# A minibinder against a Colwellia STAS/SEC14 domain-containing protein

The starting design was a 65-residue minibinder that laid two helices against a STAS/SEC14 domain-containing protein from Colwellia. All structures and binding effects here came from computation, not measurement.

Target: MNAHGSYKLEVNRNTVTFIAYDAWNYEAAIEWGKEFKSIVLQMNNEPWACLVDLTEWELATPDTRSYISELYLWLNNQNLKYLVVVFGLSIQKEILEKTYKILTNVEKKYCEDIGKANNWLNSVGF

Starting design: MDSDDEDERRRERLADQAEVLEILIRHVRELTRNRSNSARGRRERRVARRLIQEYFFFLFRFLNQ

Backbone model:
């Protein structure tokens, strides 16, 4: 099955911006996971923050969610300090809260507006 | 030991997917009760229905593997 959905990953200093588009399947998650893991490892375990922009994202299939959840278990040992998630739809938020509970020792915030998300990151030094 | 660990992970994934499906069904019921004809309302209903279809399809495949 071909990858469906797309993404953009940007790194500025120790802040990673992850933007997701459309509906994701397993193949899209694999492509994203390879790039995301590489970026995280290049942080050399320095403290970092992540902004996840889901305003143009629709959904992830069940196997996609399972893969991402497994990746996030690994992420617990990679020194992520702050996570802010910009959601587009209310149904996304509840499912995302369940997914992101996997991340422990990370301060999390959920916003509907990317401006508020950036302000929060700036307020904690990112 | 490998087989037991894989069975436990499989059960955990199934339980998680069932919990997500419960969330989806609740949201669809609420969206139907409080129907909005805005662009956002239509998008929310379309996405929720698509997610339910994906979760039912995945569960069906799992049970019939």
């Amino acid at each position: 099955m071909n990858a469906h959905g797309s993404y953009k990953l940007e790194v500025n200093r120790n802040t990673v911006t992850f933007i997701a588009y459309d509906a994701w399947n397993y193949e899209a998650a694999i492509e994203w996971g390879k790039e995301f893991k590489s970026i995280v490892l290049q942080m050399n375990n320095e403290p970092w923050a992540c902004l996840v922009d889901l305003t143009e994202w629709e959904l992830a299939t069940p196997d996609t969610r399972s893969y991402i959840s497994e990746l996030y278990l690994w992420l617990n040992n990679q020194n992520l300090k702050y996570l802010v998630v910009v959601f587009g739809l209310s149904i996304q938020k509840e499912i995302l809260e369940k997914t992101y509970k996997i991340l422990t020792n990370v301060e999390k915030k959920y916003c509907e507006d990317i401006g508020k998300a950036n302000n929060w990151l700036n307020s904690v030094g990112f | 030991m490998d087989s037991d660990d894989e069975d436990e992970r499989r059960r955990e994934r199934l339980a998680d997917q069932a919990e997500v499906l419960e969330i989806l069904i609740r949201h669809v019921r609420e969206l139907t009760r409080n129907r909005s004809n805005s662009a956002r309302g239509r998008r929310e209903r379309r996405v929720a229905r698509r997610l339910i279809q994906e979760y039912f399809f995945f569960l069906f495949r799992f049970l019939n593997q």

On binder helix 1, Val20, Ile23, Leu24 and His27 covered the target helix bearing Ile91, Glu94 and Ile95, while Asp16 paired with target Arg65 and Lys98. Helix 2 ran from target Leu89 and Ser90, met by binder Glu44, past the target's Leu59 loop to its Pro62, met by binder Tyr55 and Phe58.

1. V47R was expected to weaken binding greatly. Binder Val47 had nestled among target Glu58, Leu59 and Leu89, and the mutant could not be placed reliably. Arginine was probably too long and too polar for this largely nonpolar site.

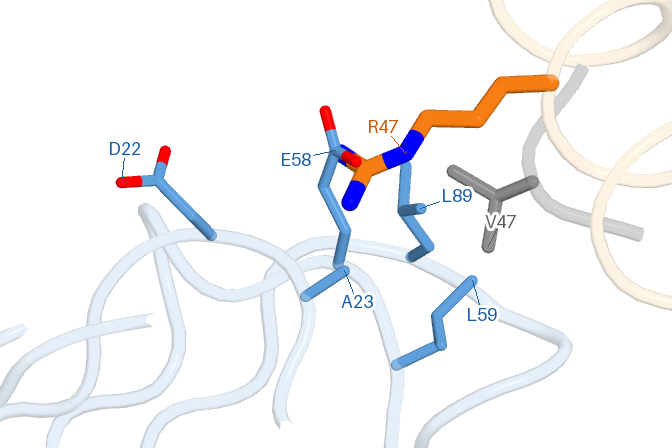
V47R laid onto the earlier pose, with the old side chain gray, the new one orange and target residues, including Glu58, Leu59 and Leu89, blue. The close-ups each come from a single predicted structure, whose polar contacts are dashed; the discussion ignores those that don't recur across predictions.

2. Where E44I was made, predicted affinity was preserved. Binder Glu44 had hydrogen-bonded to target Ser90; isoleucine instead leaned on target Glu58 and stayed against Leu89. Packing may have made up for the lost polar bonds. The starting design was retained.

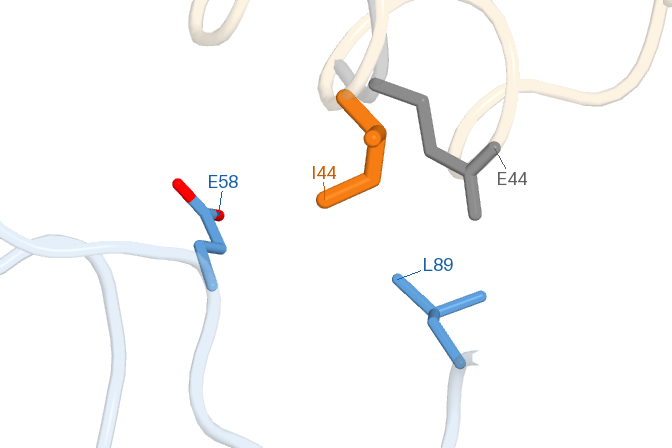
E44I beside target Glu58 and Leu89, with the old binder laid onto the new pose.

3. In the R46N mutant, modelled recognition of the target was intact. Binder Arg46's salt bridge to target Glu58 disappeared, and asparagine found no lasting partner, suggesting that the bridge was dispensable. The mutation was not kept.

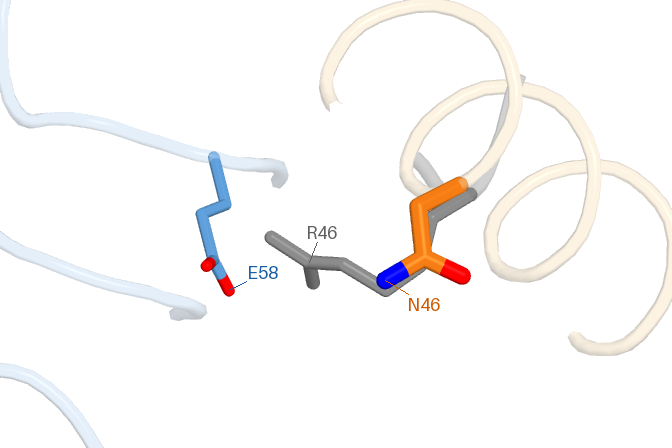
R46N beside target Glu58.

4. The R13K, A48G, E54P mutant was predicted to bind less strongly than the best design so far. Binder position 54 shifted from target Thr61 to Pro62, while positions 13 and 48 still only grazed the target. Glycine and proline both tend to destabilize helices, so helix 2 may have suffered, though neither was tested alone.

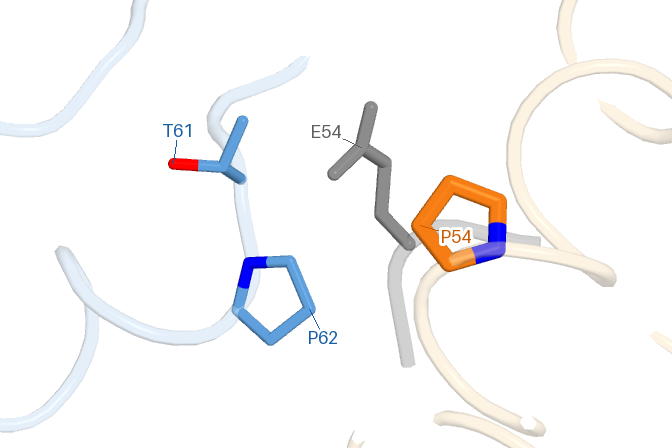
E54P beside target Thr61 and Pro62.

5. According to the structural model, R9Y, V20A and I23K together decreased binding. Binder Val20 had rested on target Arg65, Ile95 and Lys98, and binder Ile23 on target Glu94; their replacements hardly reached that surface. A new hydrogen bond from binder Tyr9 to target Glu70 apparently could not offset the lost packing.

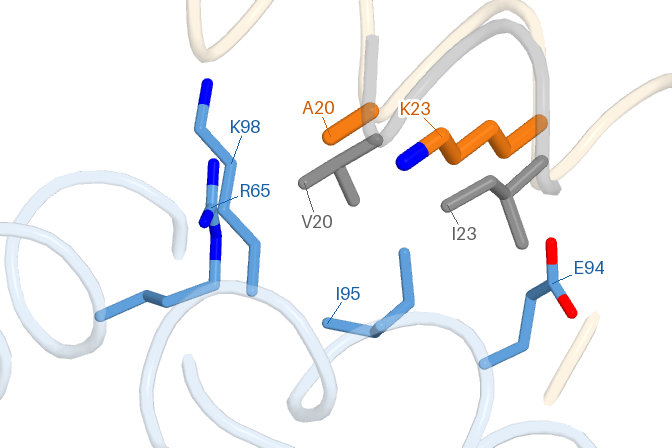
V20A and I23K with target Arg65, Glu94, Ile95 and Lys98.

6. The computed affinity of the L51F mutant, set against the best design so far, came out ahead. On helix 2, leucine had engaged only target Leu59, whereas phenylalanine spread across target Ala23, Leu59, Ala60 and Thr61. The broad ring probably covered loop surface that leucine left open. L51F was carried forward.

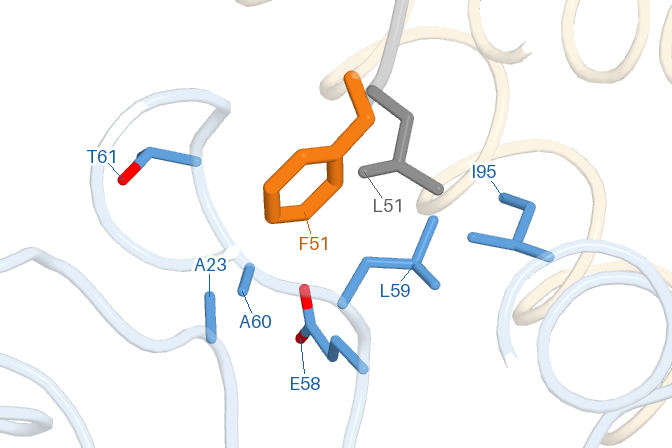
L51F with target Ala23, Leu59, Ala60 and Thr61.

7. R40K was expected to leave binding unchanged. Binder Arg40 had hydrogen-bonded to the backbone of target Gly88, which lysine merely brushed. That bond seemed to add little, and the L51F design stood.

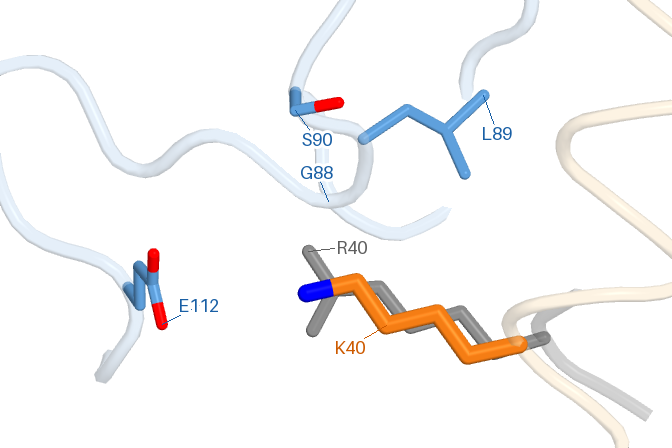
R40K near target Gly88, Leu89 and Glu112.

8. Where V47I, R50V and F51I were made, predicted affinity fell. Binder Ile47 lost target Leu89, binder Val50 could not replace arginine's salt bridge to target Glu58, and binder Ile51 reached only target Leu59. Removing the ring was a plausible cause given mutant 6, but the other mutations may have contributed.

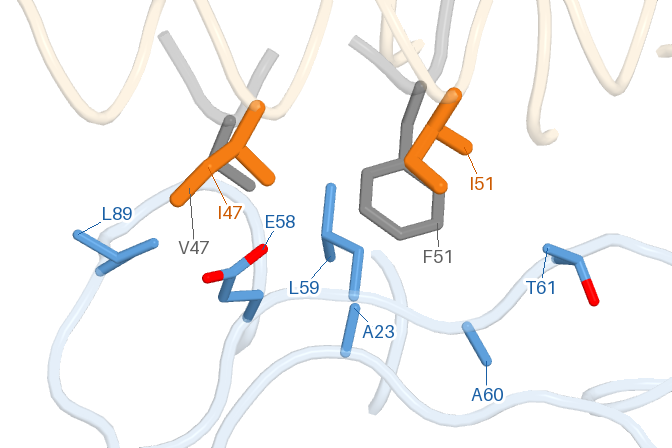
F51I and V47I with target Ala23, Glu58, Leu59 and Leu89.

9. In the H27D, A48P, F51Y mutant, modelled recognition was far poorer. No dependable bound arrangement emerged. Binder His27 had hydrogen-bonded to target Glu94, which aspartate might repel, and proline could have distorted helix 2 next to target Ile91.

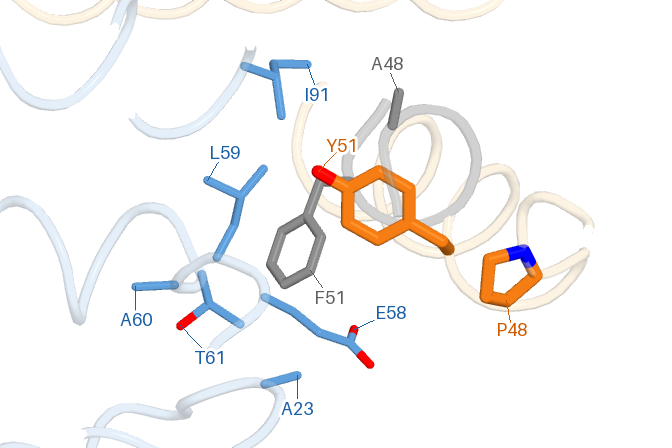
F51Y and A48P laid onto the earlier pose, near target Leu59, Ala60 and Ile91.

10. The D16Y mutant was predicted to bind about as strongly as the best design so far. Binder Asp16's salt bridges to target Arg65 and Lys98 gave way to a tyrosine lying against that arginine. Ring packing may have substituted for charge pairing, and the mutation was not adopted.

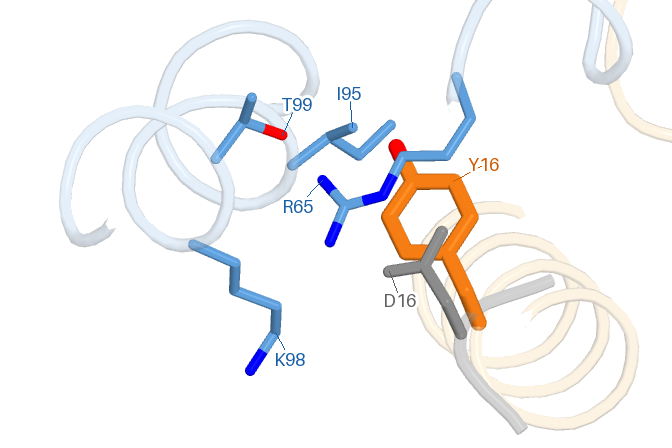
D16Y with target Arg65 and Lys98.

11. According to the structural model, L24V, R40L and Y55R together decreased binding sharply. The shorter binder Val24 held target Ile91 but lost Ile95, and binder Leu40 gave up the hydrogen bond to target Gly88. Binder position 55 left target Pro62 for Thr61. Poorer nonpolar packing on both helices was a likely cause.

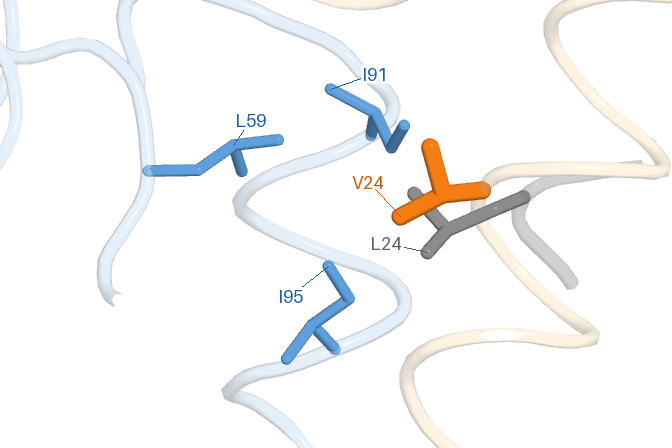
L24V with target Leu59, Ile91 and Ile95.

12. The computed affinity of the E19D, H27M, E44M mutant came out far behind the best design so far. Its placement on the target was uncertain. Binder Glu19 had paired with target Lys98, binder His27 had bonded to target Glu94, and binder Glu44 to target Ser90 and the Ile91 backbone. Since E44I had been tolerated, losing Glu44's bonds seemed an insufficient explanation by itself.

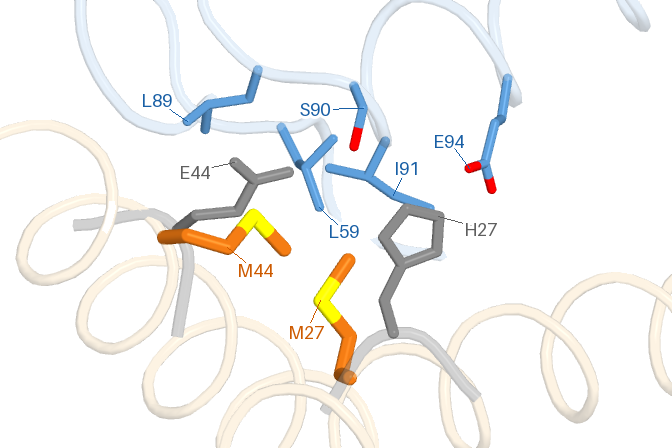
E44M and H27M laid onto the earlier pose, near target Ser90, Ile91 and Glu94.

13. R40K, A48V and F58Y together were expected to strengthen binding. Binder Lys40 exchanged arginine's bond to target Gly88 for a salt bridge to Glu112. Binder Val48 pressed on target Ile91, which alanine had scarcely reached, and binder Tyr58 kept the contacts with target Pro62 and Asp63. R40K alone had been neutral, making the added nonpolar packing a plausible but unproven contributor. All three were carried forward.

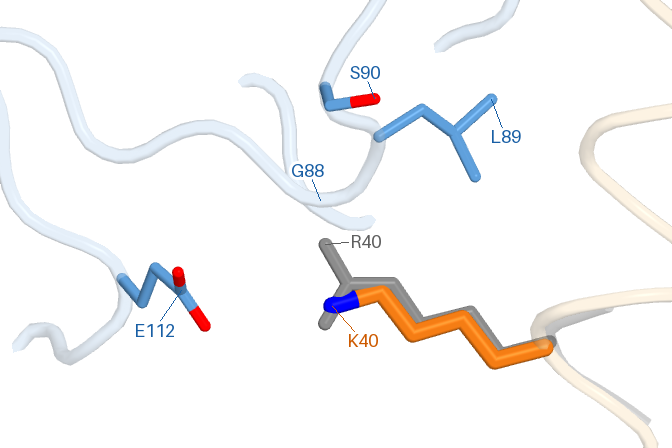
R40K with target Gly88, Ser90 and Glu112.

14. Where I23L, E54I and Y55F were made, predicted affinity held steady. Binder position 23 moved from target Glu94 to Ile95, binder Ile54 settled on target Pro62, and binder Phe55 added target Arg65. These gains may have balanced losses elsewhere, including binder Arg26's salt bridge to target Glu94. None of the mutations was kept.

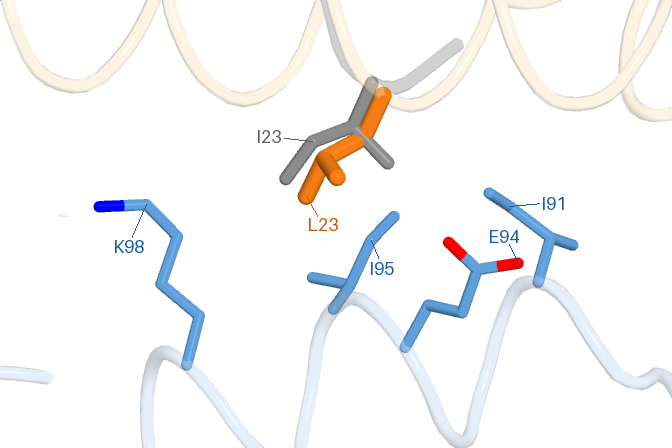
I23L with target Glu94 and Ile95.

15. In the Y55F mutant, modelled recognition was poorer. Either ring lay on target Pro62, and the tyrosine had shown no hydrogen bond to the target, so local contacts did not explain the drop. Elsewhere, binder Gln17 lost its bond to target Ser66, and binder Phe51 lost target Ala23. The accompanying mutations in mutant 14 may have masked this cost.

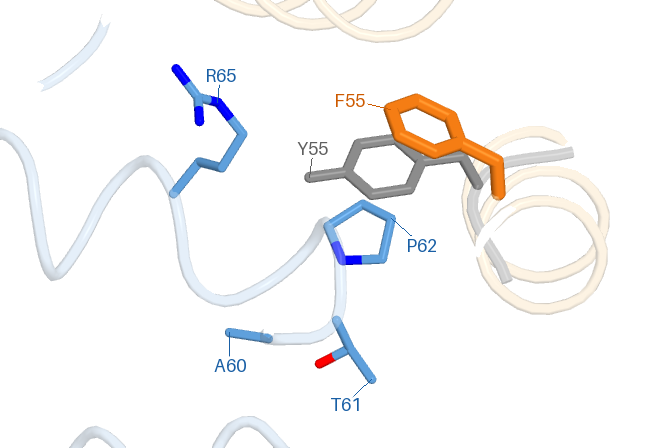
Y55F with target Pro62 and Arg65.

16. The R43K mutant was predicted to bind about as well as the best design so far. Lysine stayed against target Leu89 but lacked arginine's hydrogen bond to the backbone of target Trp57, which therefore appeared inessential. The binder kept Arg43.

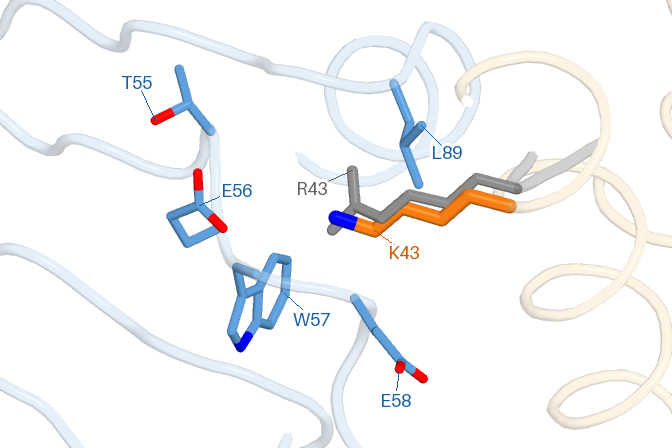
R43K with target Trp57 and Leu89.

17. According to the structural model, F51Y left binding essentially unaffected. Tyrosine gave up target Ala23 and Thr61, still covered Leu59 and Ala60, and hydrogen-bonded to the Leu59 backbone. Either ring seemed to suit this loop, pointing to H27D or A48P as the likelier problem in mutant 9. The binder kept Phe51.

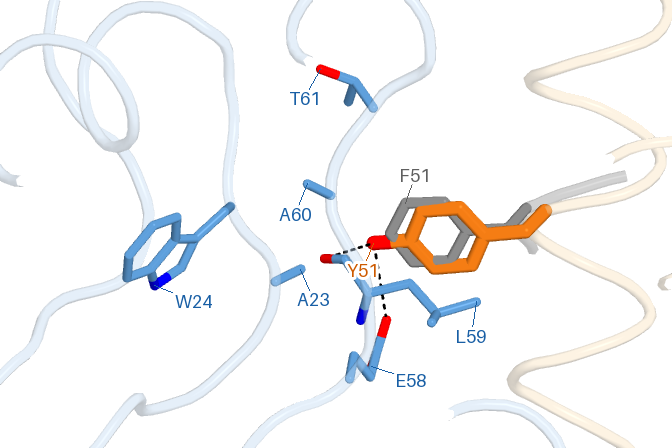
F51Y with target Ala23, Leu59, Ala60 and Thr61.

18. The computed affinity of the E54Y, Y55V, Y58D mutant came out far behind the best design so far. Binder Tyr54 found no stable partner, while Val55 still met target Pro62 and binder Asp58 only skimmed it. Binder Asp16 also lost its salt bridges. Stripping the rings from around target Pro62 and placing an acid near target Asp63 could both have hurt.

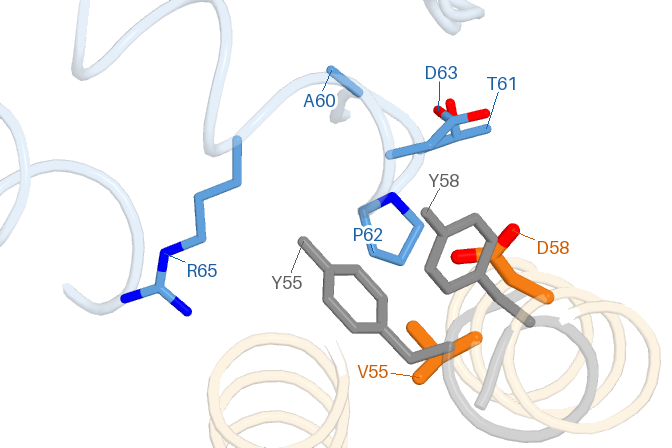
Y55V and Y58D with target Pro62, Asp63 and Arg65.

The best design overall was mutant 13, which carried R40K, A48V, L51F and F58Y and was predicted to bind far better than the starting design.

Final design: MDSDDEDERRRERLADQAEVLEILIRHVRELTRNRSNSAKGRRERRVVRRFIQEYFFYLFRFLNQ

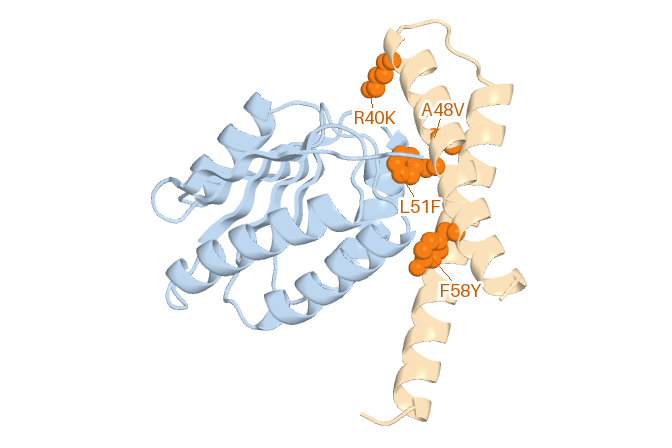
The final complex, with the target pale blue, the binder pale orange and side chains that differ from the start as orange spheres.

The predictions favored a binder whose helix 2 fitted nonpolar side chains closely to the target. The clearest preference was for an aromatic ring, phenylalanine or tyrosine, at binder position 51 over target Leu59 and Ala60. The favored design also had a compact valine at 47 between target Leu59 and Leu89, and tyrosine at 55 on target Pro62. Valine at 48 and tyrosine at 58 were supported only as part of a combination.

On helix 1, the predictions favored keeping binder Val20 and Leu24 against target Ile95 and Ile91, a nonpolar residue at binder position 23, and binder His27 beside target Glu94, although this evidence all came from combined mutations. Charged binder positions 16, 40, 43, 44 and 46 each tolerated a single replacement.

The predictions argued against arginine at binder position 47 and against Y55F alone. Less directly, they disfavored proline or glycine within helix 2, smaller side chains at the packing positions, and acids placed beside target Glu94 or Asp63.